The target is an excisionase-family DNA binding domain-containing protein from Janthinobacterium, possibly a single domain of it: MSNVIDRLENKEDLELAKAAQRCLVSALDHSRAVQIAVLEEGAQDLGDAPLLRLPPNVLRLFADVLGTLAQGKAVTVMPKEHDVTTQEAAMYLNMSRPYLVRLLEAGKIPHHKVGTHRRLRFEDVVQYKDERKRRSQQALQALADQAQELELGY

The starting design is an 87-residue minibinder: DNIYIIFDFPSDFSSEDAEYQKKLKEELRDSLKEMDPLLQKLEEFEDELSDEERAELIAKLLKIFIKAIFTVAKAIKKYQKKKKKKQ

Predicted starting complex, target first:
Amino acid sequence: MSNVIDRLENKEDLELAKAAQRCLVSALDHSRAVQIAVLEEGAQDLGDAPLLRLPPNVLRLFADVLGTLAQGKAVTVMPKEHDVTTQEAAMYLNMSRPYLVRLLEAGKIPHHKVGTHRRLRFEDVVQYKDERKRRSQQALQALADQAQELELGY
Amino acid sequence: DNIYIIFDFPSDFSSEDAEYQKKLKEELRDSLKEMDPLLQKLEEFEDELSDEERAELIAKLLKIFIKAIFTVAKAIKKYQKKKKKKQ
Repeated sequence: MSNVIDRLENKEDLELAKAAQRCLVSALDHSRAVQIAVLEEGAQDLGDAPLLRLPPNVLRLFADVLGTLAQGKAVTVMPKEHDVTTQEAAMYLNMSRPYLVRLLEAGKIPHHKVGTHRRLRFEDVVQYKDERKRRSQQALQALADQAQELELGY
Repeated sequence: DNIYIIFDFPSDFSSEDAEYQKKLKEELRDSLKEMDPLLQKLEEFEDELSDEERAELIAKLLKIFIKAIFTVAKAIKKYQKKKKKKQ
């Protein structure tokens, strides 16, 4: 009953996960929907073969999970509106818990309290991570633009 | 437009490998039959499921799918290794 998929521990399984992920990504590039069948040898069509219809969003999820497993990591499937603790959010953001608490107190990330404990919606944590990444890219571009401008300032 | 991912087995199995192949095909068919109602529930009743129920269905689907893919891939790899030994 766990929503956790344990990490793969042997090299053969890691390589199989990587190969399967590449196959699914290739299938996604060609179609909006994918169907999986098992054909008997010599079959000319899909007549009696059992079919499994995978919507593209499910297939993308499968590919992402296989890619994560291929890196030797476990996968946890979480509800979209899942609340996380400050410790869990800090781990996801790759920062210390005290630093995260400073960000929360400064109002940088939405949060709420359950009793005396702070909780964050996982969506808000993800959004902060994406915005931080975007700001870093913009800052690097601005420095590059400024360097170009100074060179031409003659 | 549909793309079919088709599990195709080597055409050149011995009689002992044929029984093994039959067992593999049955396991795949059972996995697909188990996955189909779960996928249908996830797709058709999306708004009626709690987020926790949805996450549990997705995890179950992933476990079944991964087990099926690895079982088939390992069997094919074992067959290919055996075929190279006979050379």

The site combines a target strand around Gln35 and Ala37, which pairs with the binder's strand, and a largely hydrophobic surface including Leu16, Leu52, Phe62 and Val77, which meets the binder's two helices. Every structure and every effect on binding described here comes from computation, not experiment. Each variant carries mutations in the binder and is compared with the reference, the best design up to that point.

Is Met35→His/Leu61→Ile predicted to gain affinity? Met35, in the first helix, rests on target Leu52 and Phe62, while Leu61, in the second, grazes that same phenylalanine.

Result: No, predicted affinity falls. The variant cannot be placed reliably on the target. A polar histidine may suit this oily patch less well than methionine.

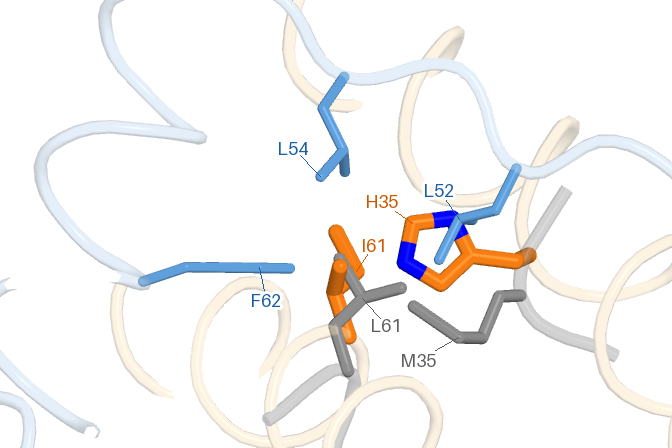
Met35→His/Leu61→Ile near target Leu52, Leu54 and Phe62, with old side chains gray, new ones orange and target residues blue. These views use one predicted model apiece and draw its polar contacts as dashes; the description keeps to bonds found in a majority of the models.

Does the Ala55→Asn/Phe65→Met variant hold the target more tightly? In the second helix, Ala55 touches target Val77 and Met78, and Phe65 meets target Leu24 and Phe62.

Result: Seemingly not; its modelled grip loosens. The new contacts are uncertain, but either an amide beside hydrophobic residues or the loss of an aromatic ring could be responsible.

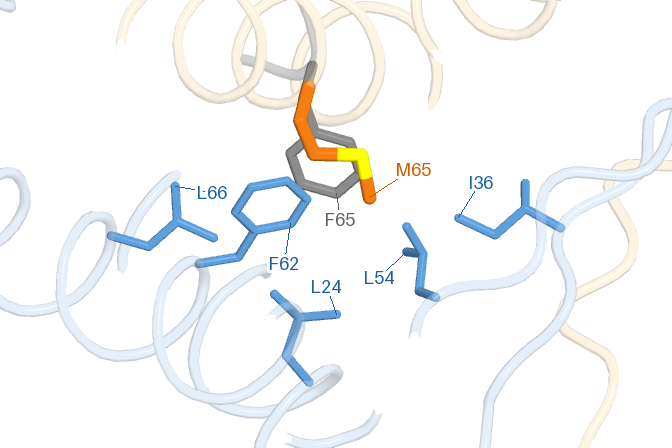
Phe65→Met among target Leu24, Ile36 and Phe62.

Does Ile3→Pro/Phe9→Leu leave affinity intact? Ile3, just before the binder's strand, touches target Ala27, His30 and Ser31 and makes backbone hydrogen bonds with Ala33 and Gln35. Binder Phe9, in the strand, brushes target Val38.

Result: No, predicted affinity actually increases, and this becomes the reference. Pro3 retains only target Ser31 and the Gln35 bond, Leu9 has no lasting contact, and binder Ser11 loses its packing on target Glu41. These contacts do not explain the gain, though proline might stiffen the approach to the strand.

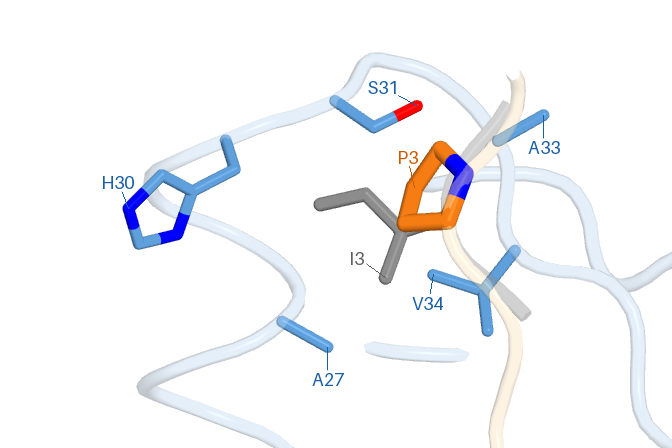
Ile3→Pro beside target Ala27, His30 and Ser31.

Is Ala55→Met/Glu56→Pro better, worse or a tie? Ala55 now sits against target Val77, Met78 and Pro79, and its helix neighbor Glu56 just reaches target Ser2.

Result: Worse, by a large predicted margin. No dependable complex emerges. Proline probably disturbs the second helix, and methionine may be too long for the space beside the target.

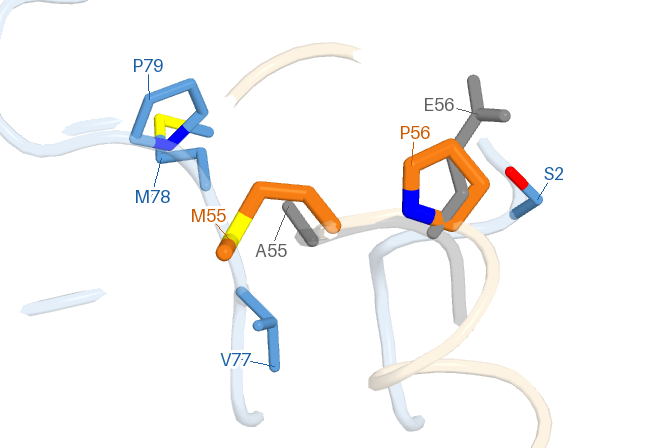
Ala55→Met/Glu56→Pro near target Ser2, Val77, Met78 and Pro79.

Does Arg29→Lys/Asp51→Ser/Phe70→Leu improve complementarity? Arg29, in the first helix, touches target Val38 and forms a salt bridge with Glu40. In the binder's second helix, Asp51 meets target Pro79, and Phe70 covers target Leu8, Asp13, Leu16 and Ala17.

Result: No, predicted binding is about unchanged, so the reference stays. Lys29 keeps arginine's contacts and adds target Pro50, Ser51 still meets target Pro79, and Leu70 gives up only target Asp13. Binder Lys33 also reaches target Pro50, while binder Leu39 leaves target Leu54. The replacements seem to do much the same jobs.

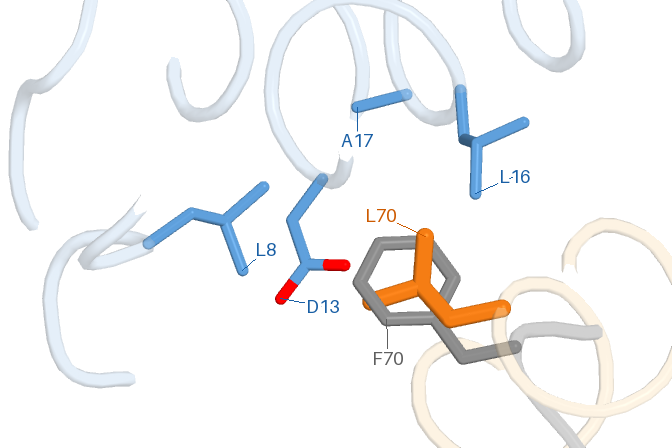
Phe70→Leu facing target Leu8, Asp13, Leu16 and Ala17.

True or false: would Met35→Leu/Leu39→Arg/Ala55→Glu outperform the reference? Met35 contacts target Leu52 and Phe62, binder Leu39 lies on target Leu52, Leu54 and Val58, and Ala55 faces target Val77 through Pro79.

Result: False, it is predicted to underperform badly. Its placement is unresolved, but two new charges face nonpolar surfaces, where shedding water would likely be costly.

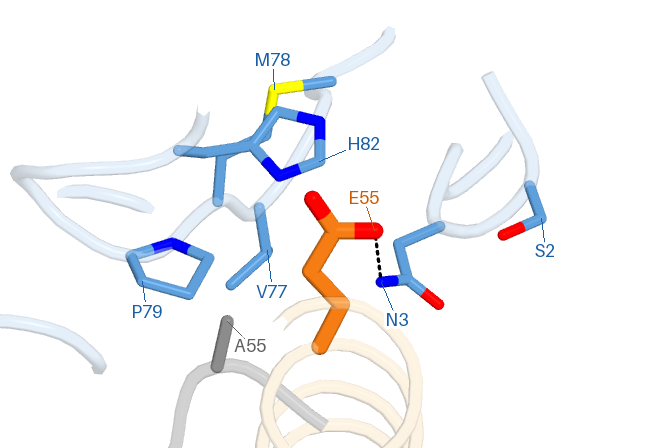
Ala55→Glu near target Asn3, Val77, Met78 and Pro79.

Is Tyr4→His/Leu62→Tyr a gain-of-affinity pair? Tyr4, on the strand, leans on target Gln35 and Leu46. Leu62, on the binder's second helix, nestles among target Ile5, Phe62 and Val65.

Result: No, computed affinity drops sharply, leaving no trustworthy structure. Tyrosine may be too bulky and polar for the leucine's pocket, and histidine offers less packing surface on the strand.

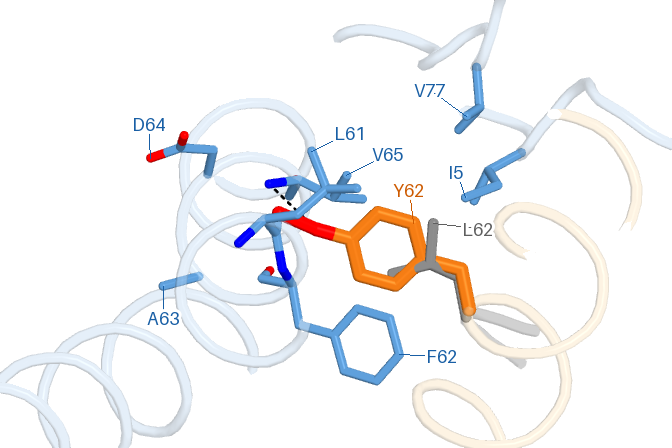
Leu62→Tyr among target Ile5, Phe62 and Val65.

Does Ala59→Ile/Lys63→Phe hold on more tightly? In the second helix, Ala59 touches target Asn3 and Val77. Binder Lys63 lies along target Ile5 and hydrogen-bonds to the backbone of target Ser2 and Val4.

Result: Seemingly not; its predicted grip loosens greatly, and its position is unclear. Phenylalanine cannot make lysine's side-chain hydrogen bonds, and isoleucine may crowd the alanine's spot, so either could contribute.

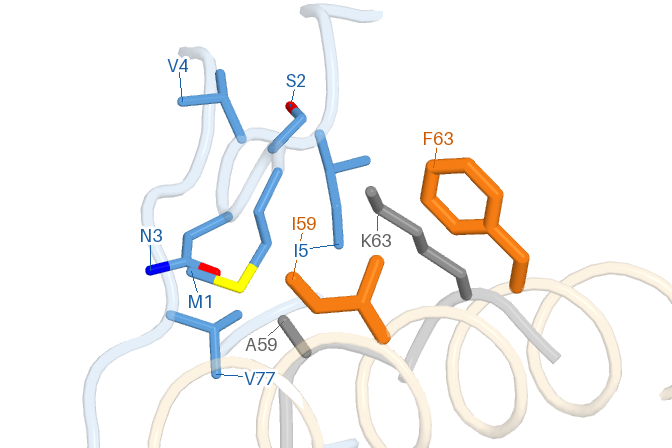
Ala59→Ile/Lys63→Phe beside target Met1 through Ile5 and Val77.

Does Lys25→Thr/Leu42→Phe/Lys74→Val leave affinity intact? In the first helix, Lys25 touches target Val38 and Leu42 has no consistent target partner. Lys74, in the second, forms a salt bridge with target Asp13 and rests on target Leu16.

Result: No, predicted affinity drops. The model is too uncertain to show new contacts. Removing the charge opposite target Asp13 is one plausible cause.

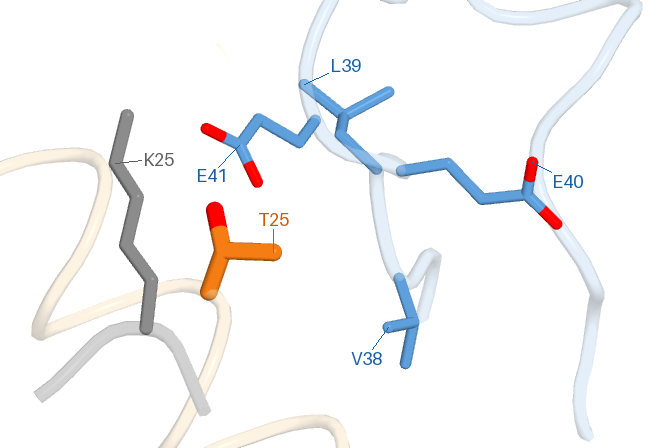
Lys25→Thr near target Val38 through Glu41.

Which tag fits Ser11→Glu/Lys25→Tyr/Leu42→Lys: better, worse or tie? Ser11, in a loop, skims target Glu41, Lys25 meets target Val38, and Leu42 makes no regular contact with the target.

Result: Worse, as predicted, with no convincing bound arrangement. Adding a negative charge and removing a positive one near target Glu40 and Glu41 may be unfavorable.

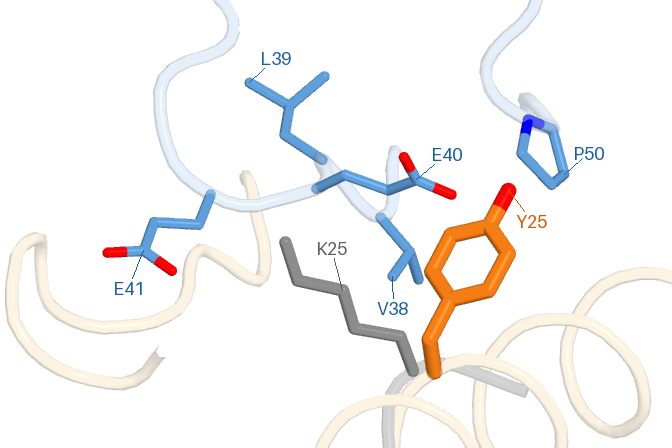
Lys25→Tyr near target Val38, Glu40, Glu41 and Pro50.

Does Leu32→Phe/Ala55→Val/Lys63→Arg improve complementarity? Leu32, in the first helix, contacts target Ile36, Ala37 and Leu52. Binder Ala55 adjoins target Val77 through Pro79, and Lys63 engages target Ser2, Val4 and Ile5.

Result: Yes, predicted binding improves greatly, and all three mutations enter the reference. Phe32 spans target Ile36, Pro50, Leu51 and Leu52. Binder Val55 adds target Asn3, and Arg63 preserves lysine's contacts. Among other shifts, binder Ile5 gains target Leu24 and binder Leu9 gains target Val38, while Arg29 loses its salt bridge to target Glu40. Fuller hydrophobic packing with hydrogen bonds preserved is a likely reason, though no single mutation can be credited.

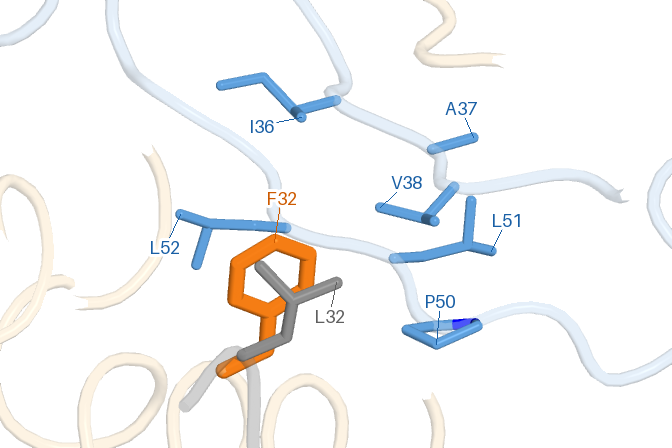
Leu32→Phe among target Ile36, Pro50, Leu51 and Leu52.

True or false: would Leu28→Val/Lys74→Arg outperform the reference? Leu28, in the first helix, touches target Val38 and Pro50, while Lys74 pairs with target Asp13 and lies over target Leu16.

Result: True, it is predicted to do so, and it becomes the reference. Val28 keeps only target Pro50, Arg74 keeps both of lysine's partners, and binder Ile66 loses target Leu69. The contacts offer no clear explanation, although arginine's broad charged group may pair better with aspartate.

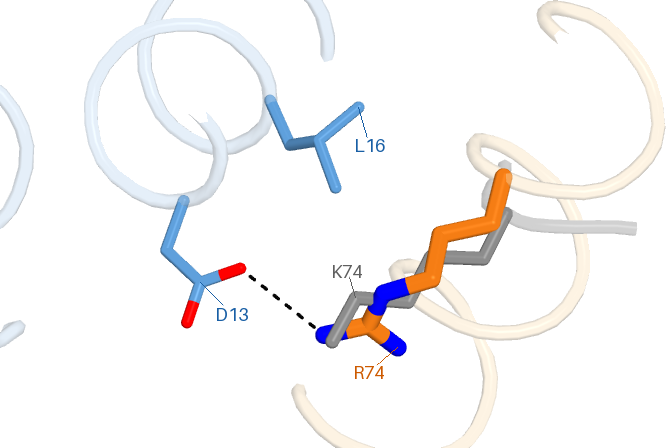
Lys74→Arg beside target Asp13 and Leu16.

Does Pro3→Gln/Phe65→Tyr bring a gain in affinity? Pro3 now touches target Arg32 and shares a backbone bond with target Gln35. Binder Phe65 sits among target Leu24, Ile36, Leu52 and Phe62.

Result: No, predicted affinity is essentially unchanged, and neither mutation is kept. Gln3 retains the backbone bond, hydrogen-bonds to target His30 and touches target Val34, while Tyr65 keeps the same neighbors. The preserved ring probably maintains the packing, and the added contacts may be offset by those lost with target Arg32 and Ala33.

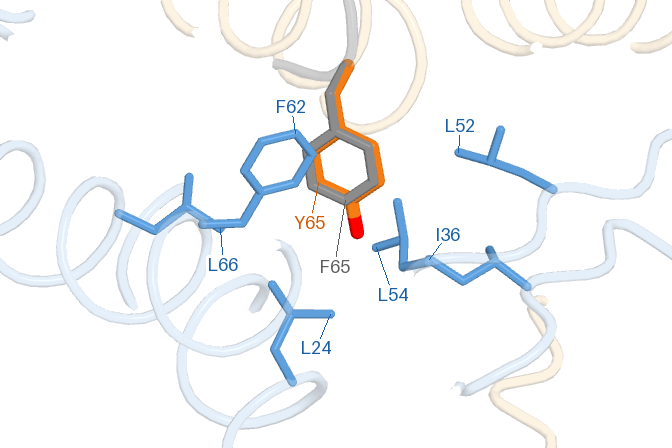
Phe65→Tyr among target Leu24, Ile36, Leu52 and Phe62.

Does Gln21→Arg/Phe70→Leu hold the target more tightly? Gln21, in the first helix, scarcely reaches target Glu40, and Phe70 covers target Leu8, Asp13, Leu16 and Ala17.

Result: Seemingly yes; predicted binding improves, making this the reference. Arg21 forms a salt bridge with target Glu40, and Leu70 keeps the nonpolar partners. Binder Ser11, Ile66 and Ile69 gain target Glu41, Leu69 and Ala20 respectively, while binder Ile58 loses target Leu61. Since Phe70→Leu also appears in a tied variant, the salt bridge is the likelier cause, but it is not tested alone.

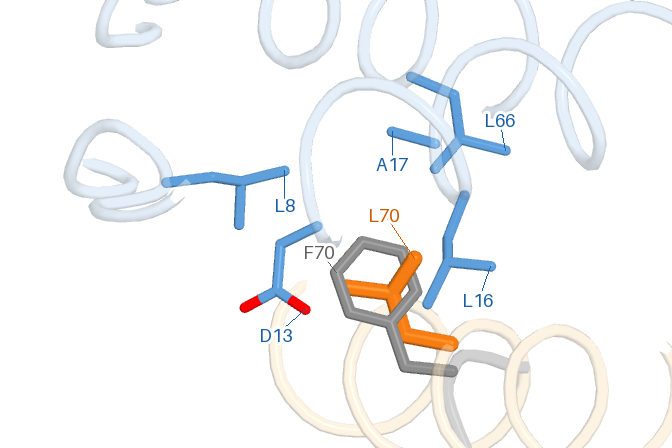
Phe70→Leu near target Leu8, Leu16, Ala17 and Leu66.

Does Asp8→Arg/Asp36→Gln leave affinity intact? Asp8, on the strand, lightly touches target Leu39 and Glu40, and Asp36, in the binder's first helix, grazes target Leu52.

Result: Yes, predicted affinity is intact, and the reference stays. Arg8 hydrogen-bonds to the backbone of target Glu40 and Ala43, while binder Gln36 remains marginal. Such bonds at the rim may do little more than replace bonds to water.

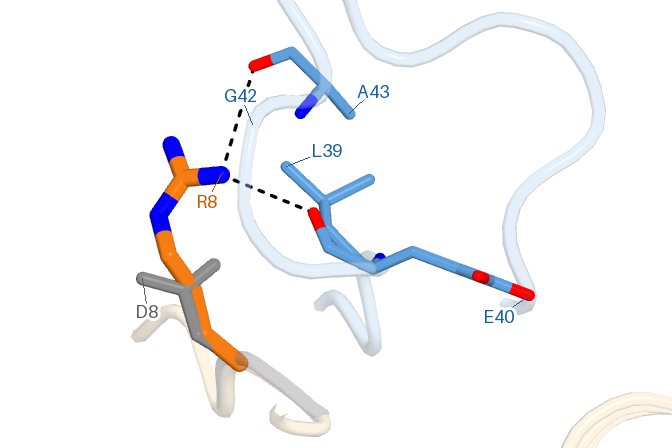
Asp8→Arg beside target Leu39, Glu40 and Ala43.

The best design overall, predicted to bind far better than the start, carries Ile3→Pro/Phe9→Leu/Gln21→Arg/Leu28→Val/Leu32→Phe/Ala55→Val/Lys63→Arg/Phe70→Leu/Lys74→Arg: DNPYIIFDLPSDFSSEDAEYRKKLKEEVRDSFKEMDPLLQKLEEFEDELSDEERVELIAKLLRIFIKAILTVARAIKKYQKKKKKKQ

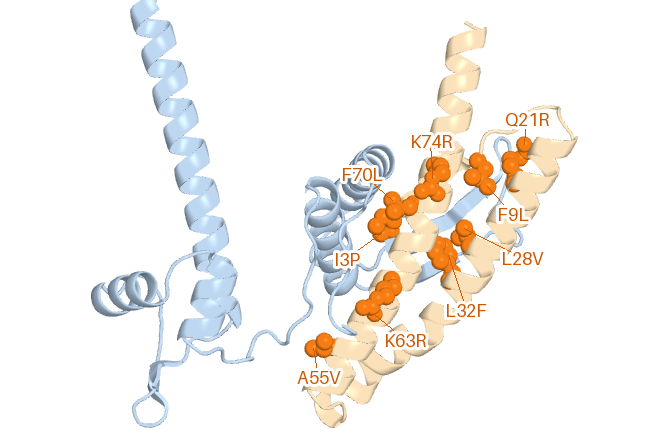
The final complex, with the target pale blue, the binder pale orange and side chains that differ from the start as orange spheres.

What does this target want from a binder? The predictions favor backbone pairing between binder positions 3 to 9 and the target stretch from Gln35 to Glu41, backed by hydrophobic helix faces. Binder Phe32, Met35, Leu39, Leu62 and an aromatic ring at 65 cover the surface around target Leu52 and Phe62. A compact nonpolar residue such as valine suits binder position 55, and either leucine or phenylalanine serves at 70.

Around that core, the predictions favor positive side chains, with arginine at binder position 21 for target Glu40, at 63 for the target's N-terminal backbone, and at 74 for target Asp13. They disfavor variants that put charged, polar or oversized residues at binder positions 35, 39, 55, 59 and 62, introduce proline into the second helix, or remove the positive charge at 25, 63 or 74. Because the mutations come in groups, each of these preferences remains an inference.